Q: The target is RNA 2',3'-cyclic phosphodiesterase from a candidate division WOR-3 bacterium: MAEIRSFIALEIPEEIKAEIYRYIENFKKDNLPVKWVEKENLHITLIFLGERDLTFLAKVKEILRNIAKDFKSFPINLKDFGFFPNAKKPRVFWIGIEKNKNLIIQIEEKLKEKLKAIGFKPEEREFFPHLTIGRFRESLNCEKYLSLKYQSKEFLIDKLTLFKSTLTGKGPLYEVIVSYDLSLK

The starting minibinder is: MIEKLESLSEAELRELLEKFLKEYKKGESDETSRELMRKIMKIFFENDSTAAYNMAMEYFDGPEIDQFF

Predicted starting complex, target first:
């Protein structure tokens, strides 16, 4: 009966979060109608699981453990800003991924395949790896930000993490349920 | 109960959404109800409805909201 709301994600190093947050602080000066993601909550989502009981989550943990063994740790870097659905009427403000984006897609595809086998019904929309920095309370034209350049240094993706999500009065609280190391090869 | 959400008026969809969000916050929703709620939210996001989006931000996680786009 007890259910936990959770998602599977890639974690971001603290120094990269700090760098991104300095950009966010500058964006706040523009008085955009955006709910900004808290620094500690920055991440790259792979799969949102929703509310699941502990029996289902035990199966998810086993899938994560096995998949983590199948992928070698790999570097990525973040690059440039984007918007969903578009910059003219945005709802989501995000940072893109440059190096090895296809490996992230492959991990998500493998996760989705295994989760379907235990009854998960994945979203039909194509997966697009990204790091959300804010969500608009109302849309306004943000095309000027498409010319703004950002490129992070490379950093290692070395684990898959299952997060518990709890909504609080101060925004979402994310807590690690489990992390599994990718292969070192 | 609700098979053709696209045939409902904006006011009808908003009323249903508010009902589902209240049930969701209380922990009284089931999977079917949550699926209907998500479909209503998708319709509102596709129609650029700021009010529905702001309601979602009170009840959904960021990763879940991002799925609408």
């Amino acid at each position: 009966m007890a259910e936990i709301r959770s998602f599977i994600a890639l974690e971001i190093p603290e120094e990269i979060k700090a760098e991104i947050y300095r950009y966010i602080e500058n964006f706040k000066k523009d008085n955009l109608p955006v709910k900004w993601v808290e620094k500690e909550n920055l991440h790259i989502t792979l799969i949102f699981l929703g509310e699941r009981d502990l029996t289902f989550l035990a199966k998810v943990k086993e899938i994560l453990r096995n998949i983590a063994k199948d992928f070698k740790s790999f570097p990525i870097n973040l690059k440039d800003f984007g918007f969903f659905p578009n910059a003219k009427k945005p709802r989501v403000f995000w940072i893109g991924i440059e190096k090895n984006k296809n490996l992230i897609i492959q991990i998500e595809e493998k996760l989705k395949e295994k989760l379907k086998a235990i009854g998960f019904k994945p979203e039909e929309r194509e997966f697009f790896p990204h790091l959300t920095i804010g969500r608009f309370r109302e849309s306004l034209n943000c095309e000027k930000y498409l010319s703004l350049k950002y490129q992070s240094k490379e950093f290692l993706i070395d684990k898959l993490t299952l997060f518990k999500s709890t909504l609080t009065g101060k925004g979402p609280l994310y807590e690690v349920i489990v992390s599994y190391d990718l292969s070192l090869k | 109960m609700i098979e053709k959400l696209e045939s409902l008026s904006e006011a009808e969809l908003r009323e249903l959404l508010e009902k589902f969000l209240k049930e969701y916050k209380k922990g009284e929703s089931d999977e079917t109800s949550r699926e209907l709620m998500r479909k209503i939210m998708k319709i509102f996001f596709e129609n650029d409805s700021t009010a529905a989006y702001n309601m979602a931000m009170e009840y959904f996680d960021g990763p879940e909201i991002d799925q609408f786009f």

A: Every structure and outcome here comes from comparing computed models, not from measurement.

Q: The first design makes F69Y at the binder's last residue, which rests against target F84, P85, R91 and V92. Is it predicted to bind more tightly than the start?

A: No, predicted binding is essentially unchanged. Tyrosine keeps those contacts except V92, so the added hydroxyl seems to offer little. The starting design remains the parent, the best so far and the basis for the next substitution.

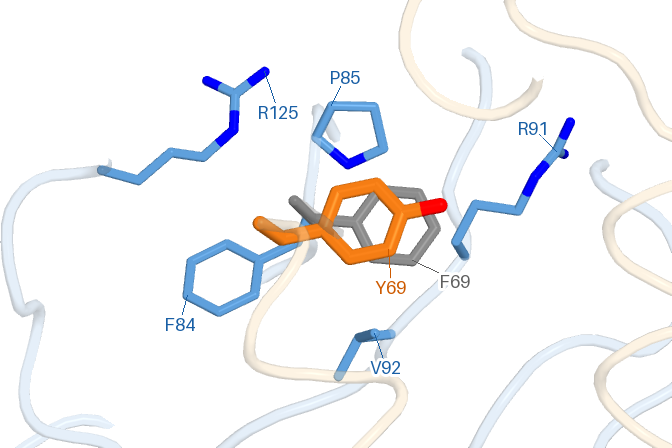
F69Y beside target F84, P85, R91 and V92, with the old side chain gray, the new one orange and target residues blue. Throughout, dashed lines are the polar contacts of just the one model drawn; the text counts only contacts that most of the models share.

Q: Binder F68 only grazes target R125. Would you expect F68L to loosen the hold?

A: No, the modelled hold is about the same, and the parent stays. Leucine also just brushes R125, which suggests the ring contributes little.

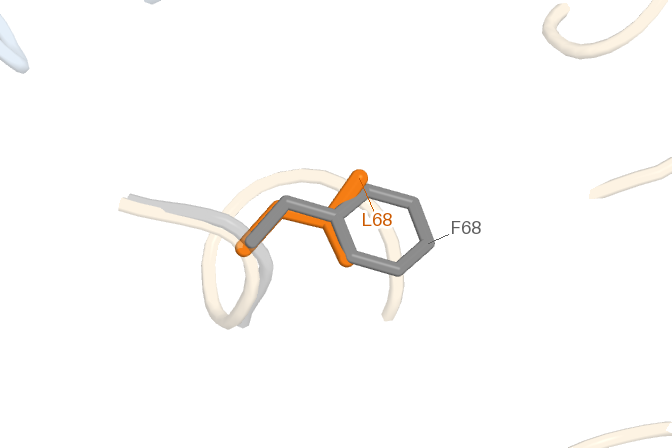
F68L, with no target residue near enough to draw.

Q: In the same binder loop, D66 forms a salt bridge with target R135, hydrogen-bonds to T132 and touches V92. Should D66N bind worse in the model?

A: Yes, it is predicted to be worse than the parent, and the binder can no longer be placed reliably. Asparagine has nearly the same shape but no charge, so the pairing with R135 probably matters.

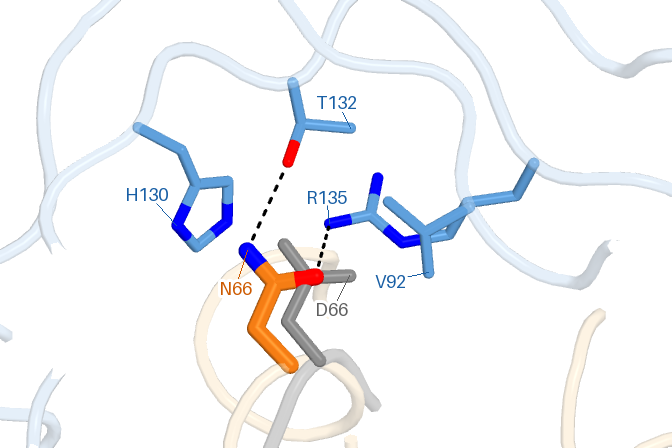
D66N with target V92, H130, T132 and R135.

Q: The binder's loop residue E64 lies against target F48. Does predicted binding survive E64V intact?

A: No, it weakens in the prediction. There is no dependable pose to explain why, though valine, which branches next to the backbone, may favor an unsuitable loop shape.

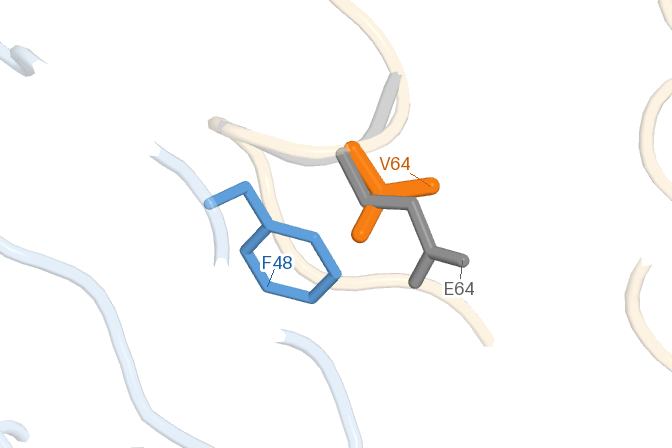
E64V beside target F48.

Q: Next come E31W, Q67E and F69I together. Binder E31, in helix 3, has no stable contact, Q67 touches target F48, and F69 covers the patch around target P85. Is tighter binding predicted?

A: No, computed binding is weaker, with an uncertain pose. Isoleucine may cover that patch less well than a flat ring, but none of the substitutions is isolated.

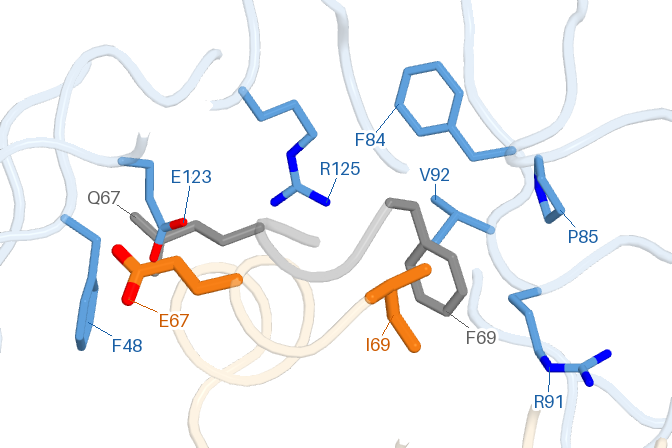
F69I and Q67E with target F48, F84, P85, R91 and V92.

Q: Binder F60, in helix 4, skims target R5 and L167. D61 pairs with target R5, touches F48 and hydrogen-bonds to S165, while the backbone of G62 bonds to target R135. Would you expect F60Y, D61V and G62H to loosen the hold?

A: Yes, the predicted hold loosens, and no trustworthy placement emerges. Losing either the salt bridge or glycine's backbone freedom could be responsible.

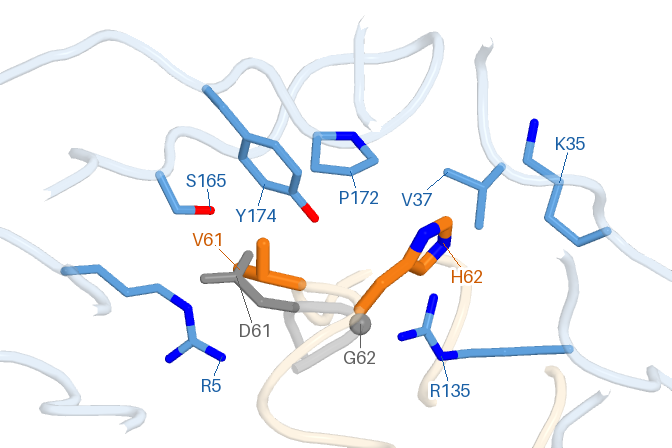
D61V and G62H near target R5, K35, R135 and S165.

Q: Binder Y24, in helix 2, hydrogen-bonds to target R5 and E51. Should Y24A bind worse in the model when joined by F60W, G62A and E64Q, at the positions meeting target R5, R135 and F48?

A: Yes, it should be worse than the parent. The pose is unresolved, so the loss of tyrosine's hydrogen bonds and a changed loop shape are only possible causes.

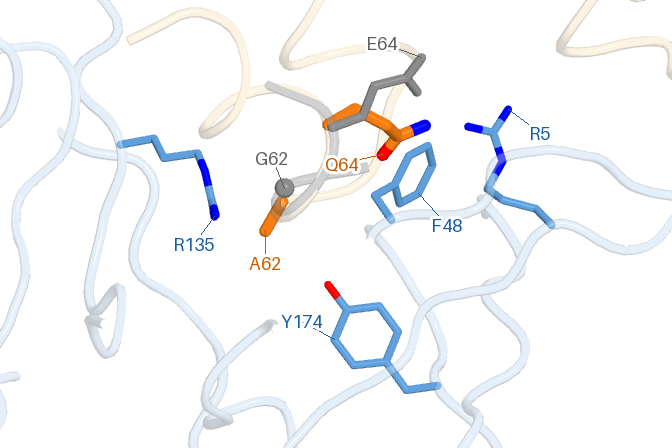
E64Q and G62A with target R5, F48, R135 and Y174.

Q: Binder R38, in helix 3, makes a salt bridge with target E51. Does modelled binding survive R38Y intact?

A: Yes, it is predicted to stay about level. Tyrosine hardly reaches target F48 and E51, but binder K42 gains a salt bridge with target E123, perhaps compensating. The starting design is still the parent.

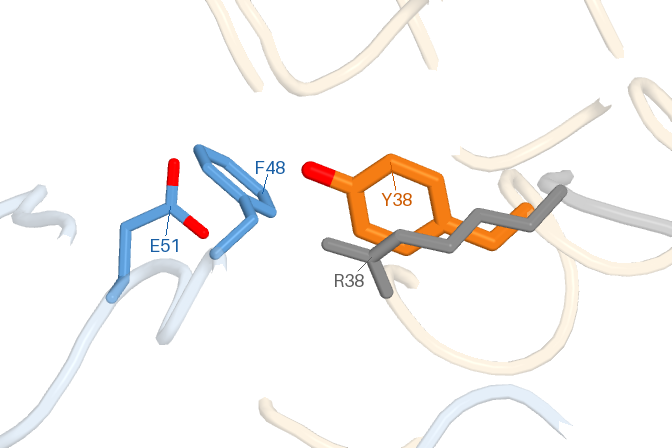
R38Y beside target F48 and E51.

Q: What about E31Q, T50N and P63N? Binder E31 has no regular partner, T50 in helix 4 touches target E138, and P63 in the loop sits against target F7 and T45. Is this design predicted to bind more tightly?

A: Yes, it binds more tightly in the model and becomes the parent. N63 keeps proline's contacts, adds target F48, and hydrogen-bonds to target H43 and T45. N50 adds a hydrogen bond to target R91, while Q31 remains unengaged. The asparagines plausibly satisfy polar groups on the target, which proline's side chain cannot do, though their separate shares are unknown.

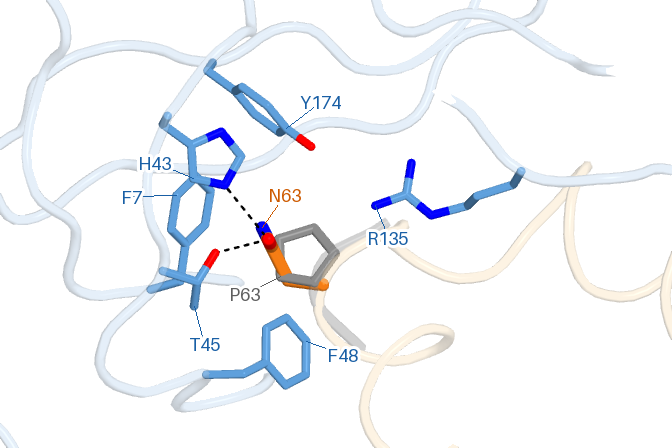
P63N among target F7, H43, T45 and F48.

Q: In this parent, Y53 leans on target R91 and hydrogen-bonds to its backbone, while the binder's helical K25, F45 and E58 lack steady contacts. Would you expect K25A, F45N, Y53F and E58K to loosen the hold?

A: No, the predicted hold tightens, and all four carry forward. The binder shifts: F53 lies against target R91, R135, F136 and R137, N45 hydrogen-bonds to target R91, and A25 bonds backbone to backbone with target E51. K58 only skims target L167, and binder Y24 trades target R5 and E51 for F48. The gain may come from this reseating as a whole.

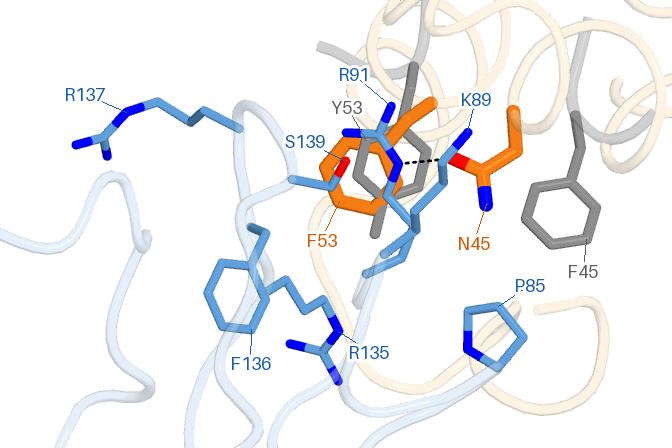
Y53F and F45N with target K89, R91, R135, F136 and R137.

Q: Binder E64 now touches target F48 and hydrogen-bonds to S165. Should E64P bind worse in the model?

A: No, it should bind far better, and it becomes the parent. Proline keeps the F48 contact without the hydrogen bond. Nearby, binder I65 settles against target R135 and D66 gains packing and a hydrogen bond with target H130, although G62 loses its bond to target R135. Proline restricts the backbone, so it probably holds the loop in a shape that suits its neighbors.

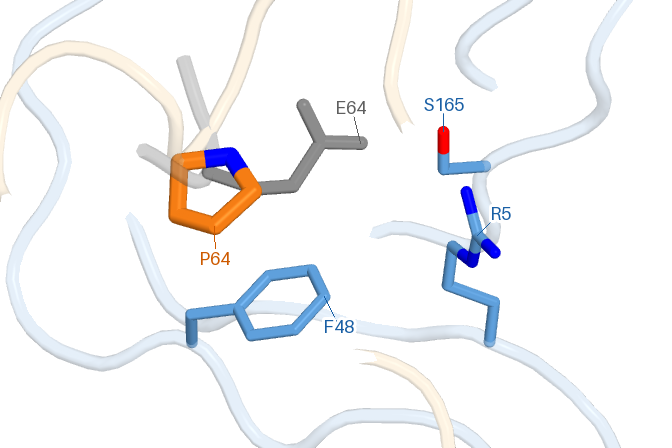
E64P with target R5, F48 and S165.

Q: Does predicted binding survive P64Y intact, with tyrosine replacing that proline against target F48?

A: No, it weakens greatly in the prediction. Tyrosine reaches target R5, F7, F48 and S165, even hydrogen-bonding to the last, but binder I65 loses target R135 and D61 loses its salt bridge to target K35. Extra local contacts apparently cannot replace proline's influence on the loop.

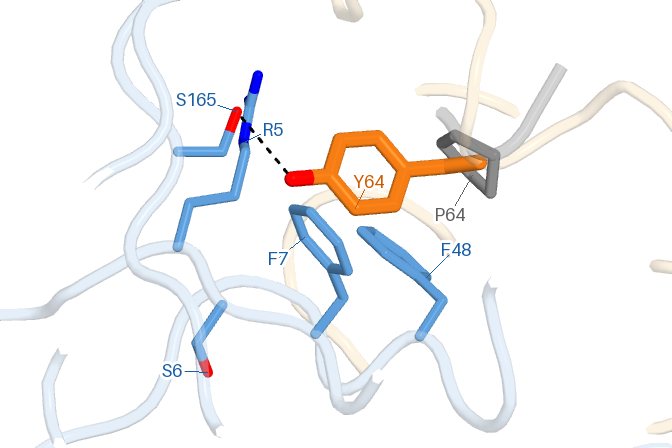
P64Y among target R5, F7, F48 and S165.

Q: The parent's I65 rests on target R135. Is the I65Y design predicted to bind more tightly?

A: No, computed binding is far weaker, and the binder has no reliable position. The larger ring may not fit where isoleucine does, but there are no dependable contacts to confirm that.

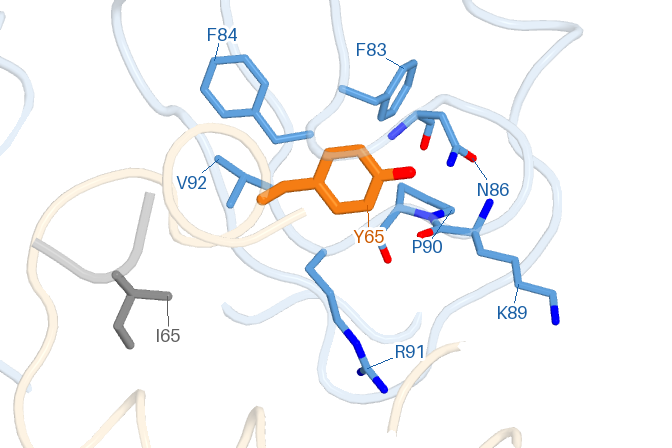
I65Y laid onto the parent's pose, with target F83, F84, P90, R91 and V92.

Q: Binder N45 hydrogen-bonds to target K89 and R91, and F60 lies against target R5 and F48. D61 pairs with target K35, and F69 touches target P85, R91 and V92. Would you expect N45D, F60R, D61R and F69R to loosen the hold?

A: Yes, the predicted hold loosens sharply, leaving no credible pose. The arginines all land where the parent meets positive target residues, so repulsion is a likely contributor, along with lost aromatic packing. No single substitution can be blamed.

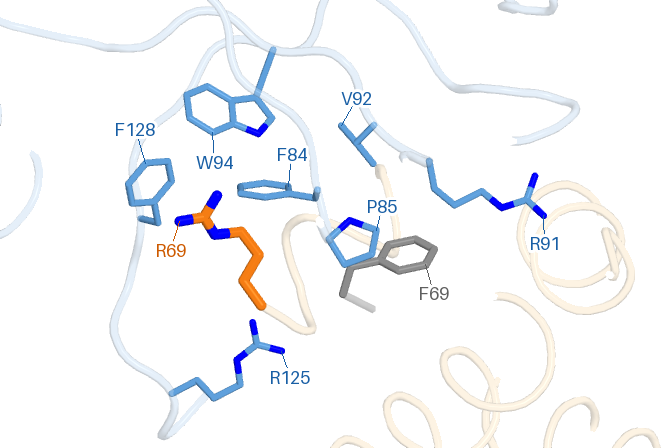
F69R laid onto the parent's pose, with target F84, P85, R91 and V92.

Q: The binder's helical K42 and A51 have no lasting contacts, and P64 touches target F48. Should K42Q, A51D and P64E together bind worse in the model?

A: Yes, they should be far worse than the parent. Q42 and D51 stay unengaged. E64 keeps target F48 and gains a salt bridge with target R5, yet binder I65 and D61 lose target R135 and K35, just as with P64Y. That points toward the missing proline, although the other substitutions may contribute.

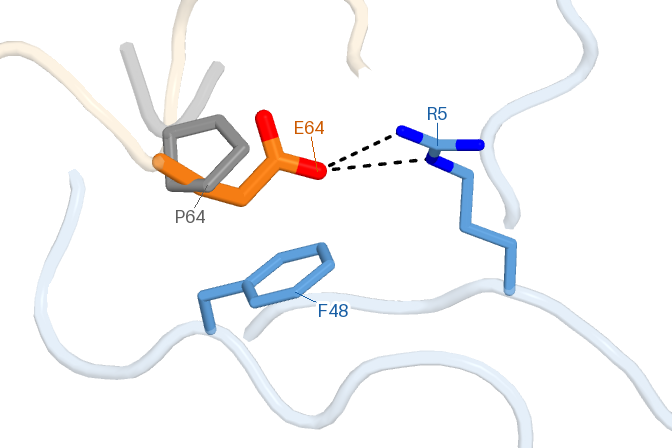
P64E beside target R5 and F48.

Q: Which design is best overall?

A: The one carrying K25A, E31Q, F45N, T50N, Y53F, E58K, P63N and E64P. It is predicted to bind far better than the start, with a confidently modelled interface.

Its sequence is: MIEKLESLSEAELRELLEKFLKEYAKGESDQTSRELMRKIMKIFNENDSNAAFNMAMKYFDGNPIDQFF

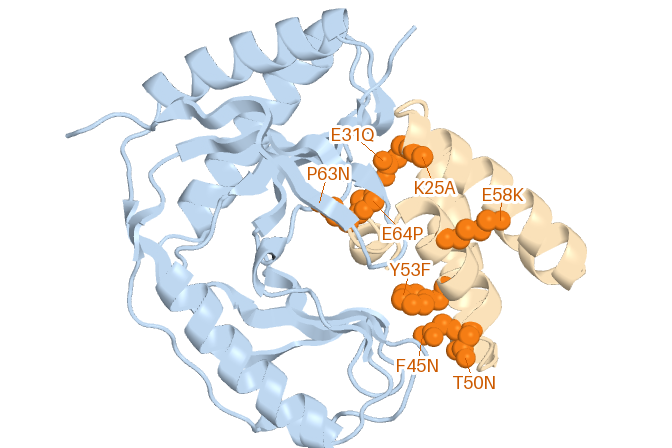
The whole final complex, with the target pale blue, the binder pale orange and side chains that differ from the start as orange spheres.

Q: What does this target want from a binder?

A: The predictions favor a well-shaped loop against the target's strands. Single substitutions give the clearest evidence: proline at binder position 64 on target F48, isoleucine over tyrosine at 65, and negatively charged aspartate at 66 beside target R135.

Grouped substitutions support, less directly, asparagine at 63 for target H43 and T45, asparagines at 45 and 50 for target R91, phenylalanine at 53 against target R91 and F136, and aspartate at 61 near target K35. In the starting design, position 69 accepts phenylalanine or tyrosine, and F68L and R38Y are tolerated.

The predictions disfavor neutralizing binder D66, crowding arginines against the target's positive residues, and trading binder P64 for a side chain that adds contacts of its own while its neighbors lose theirs.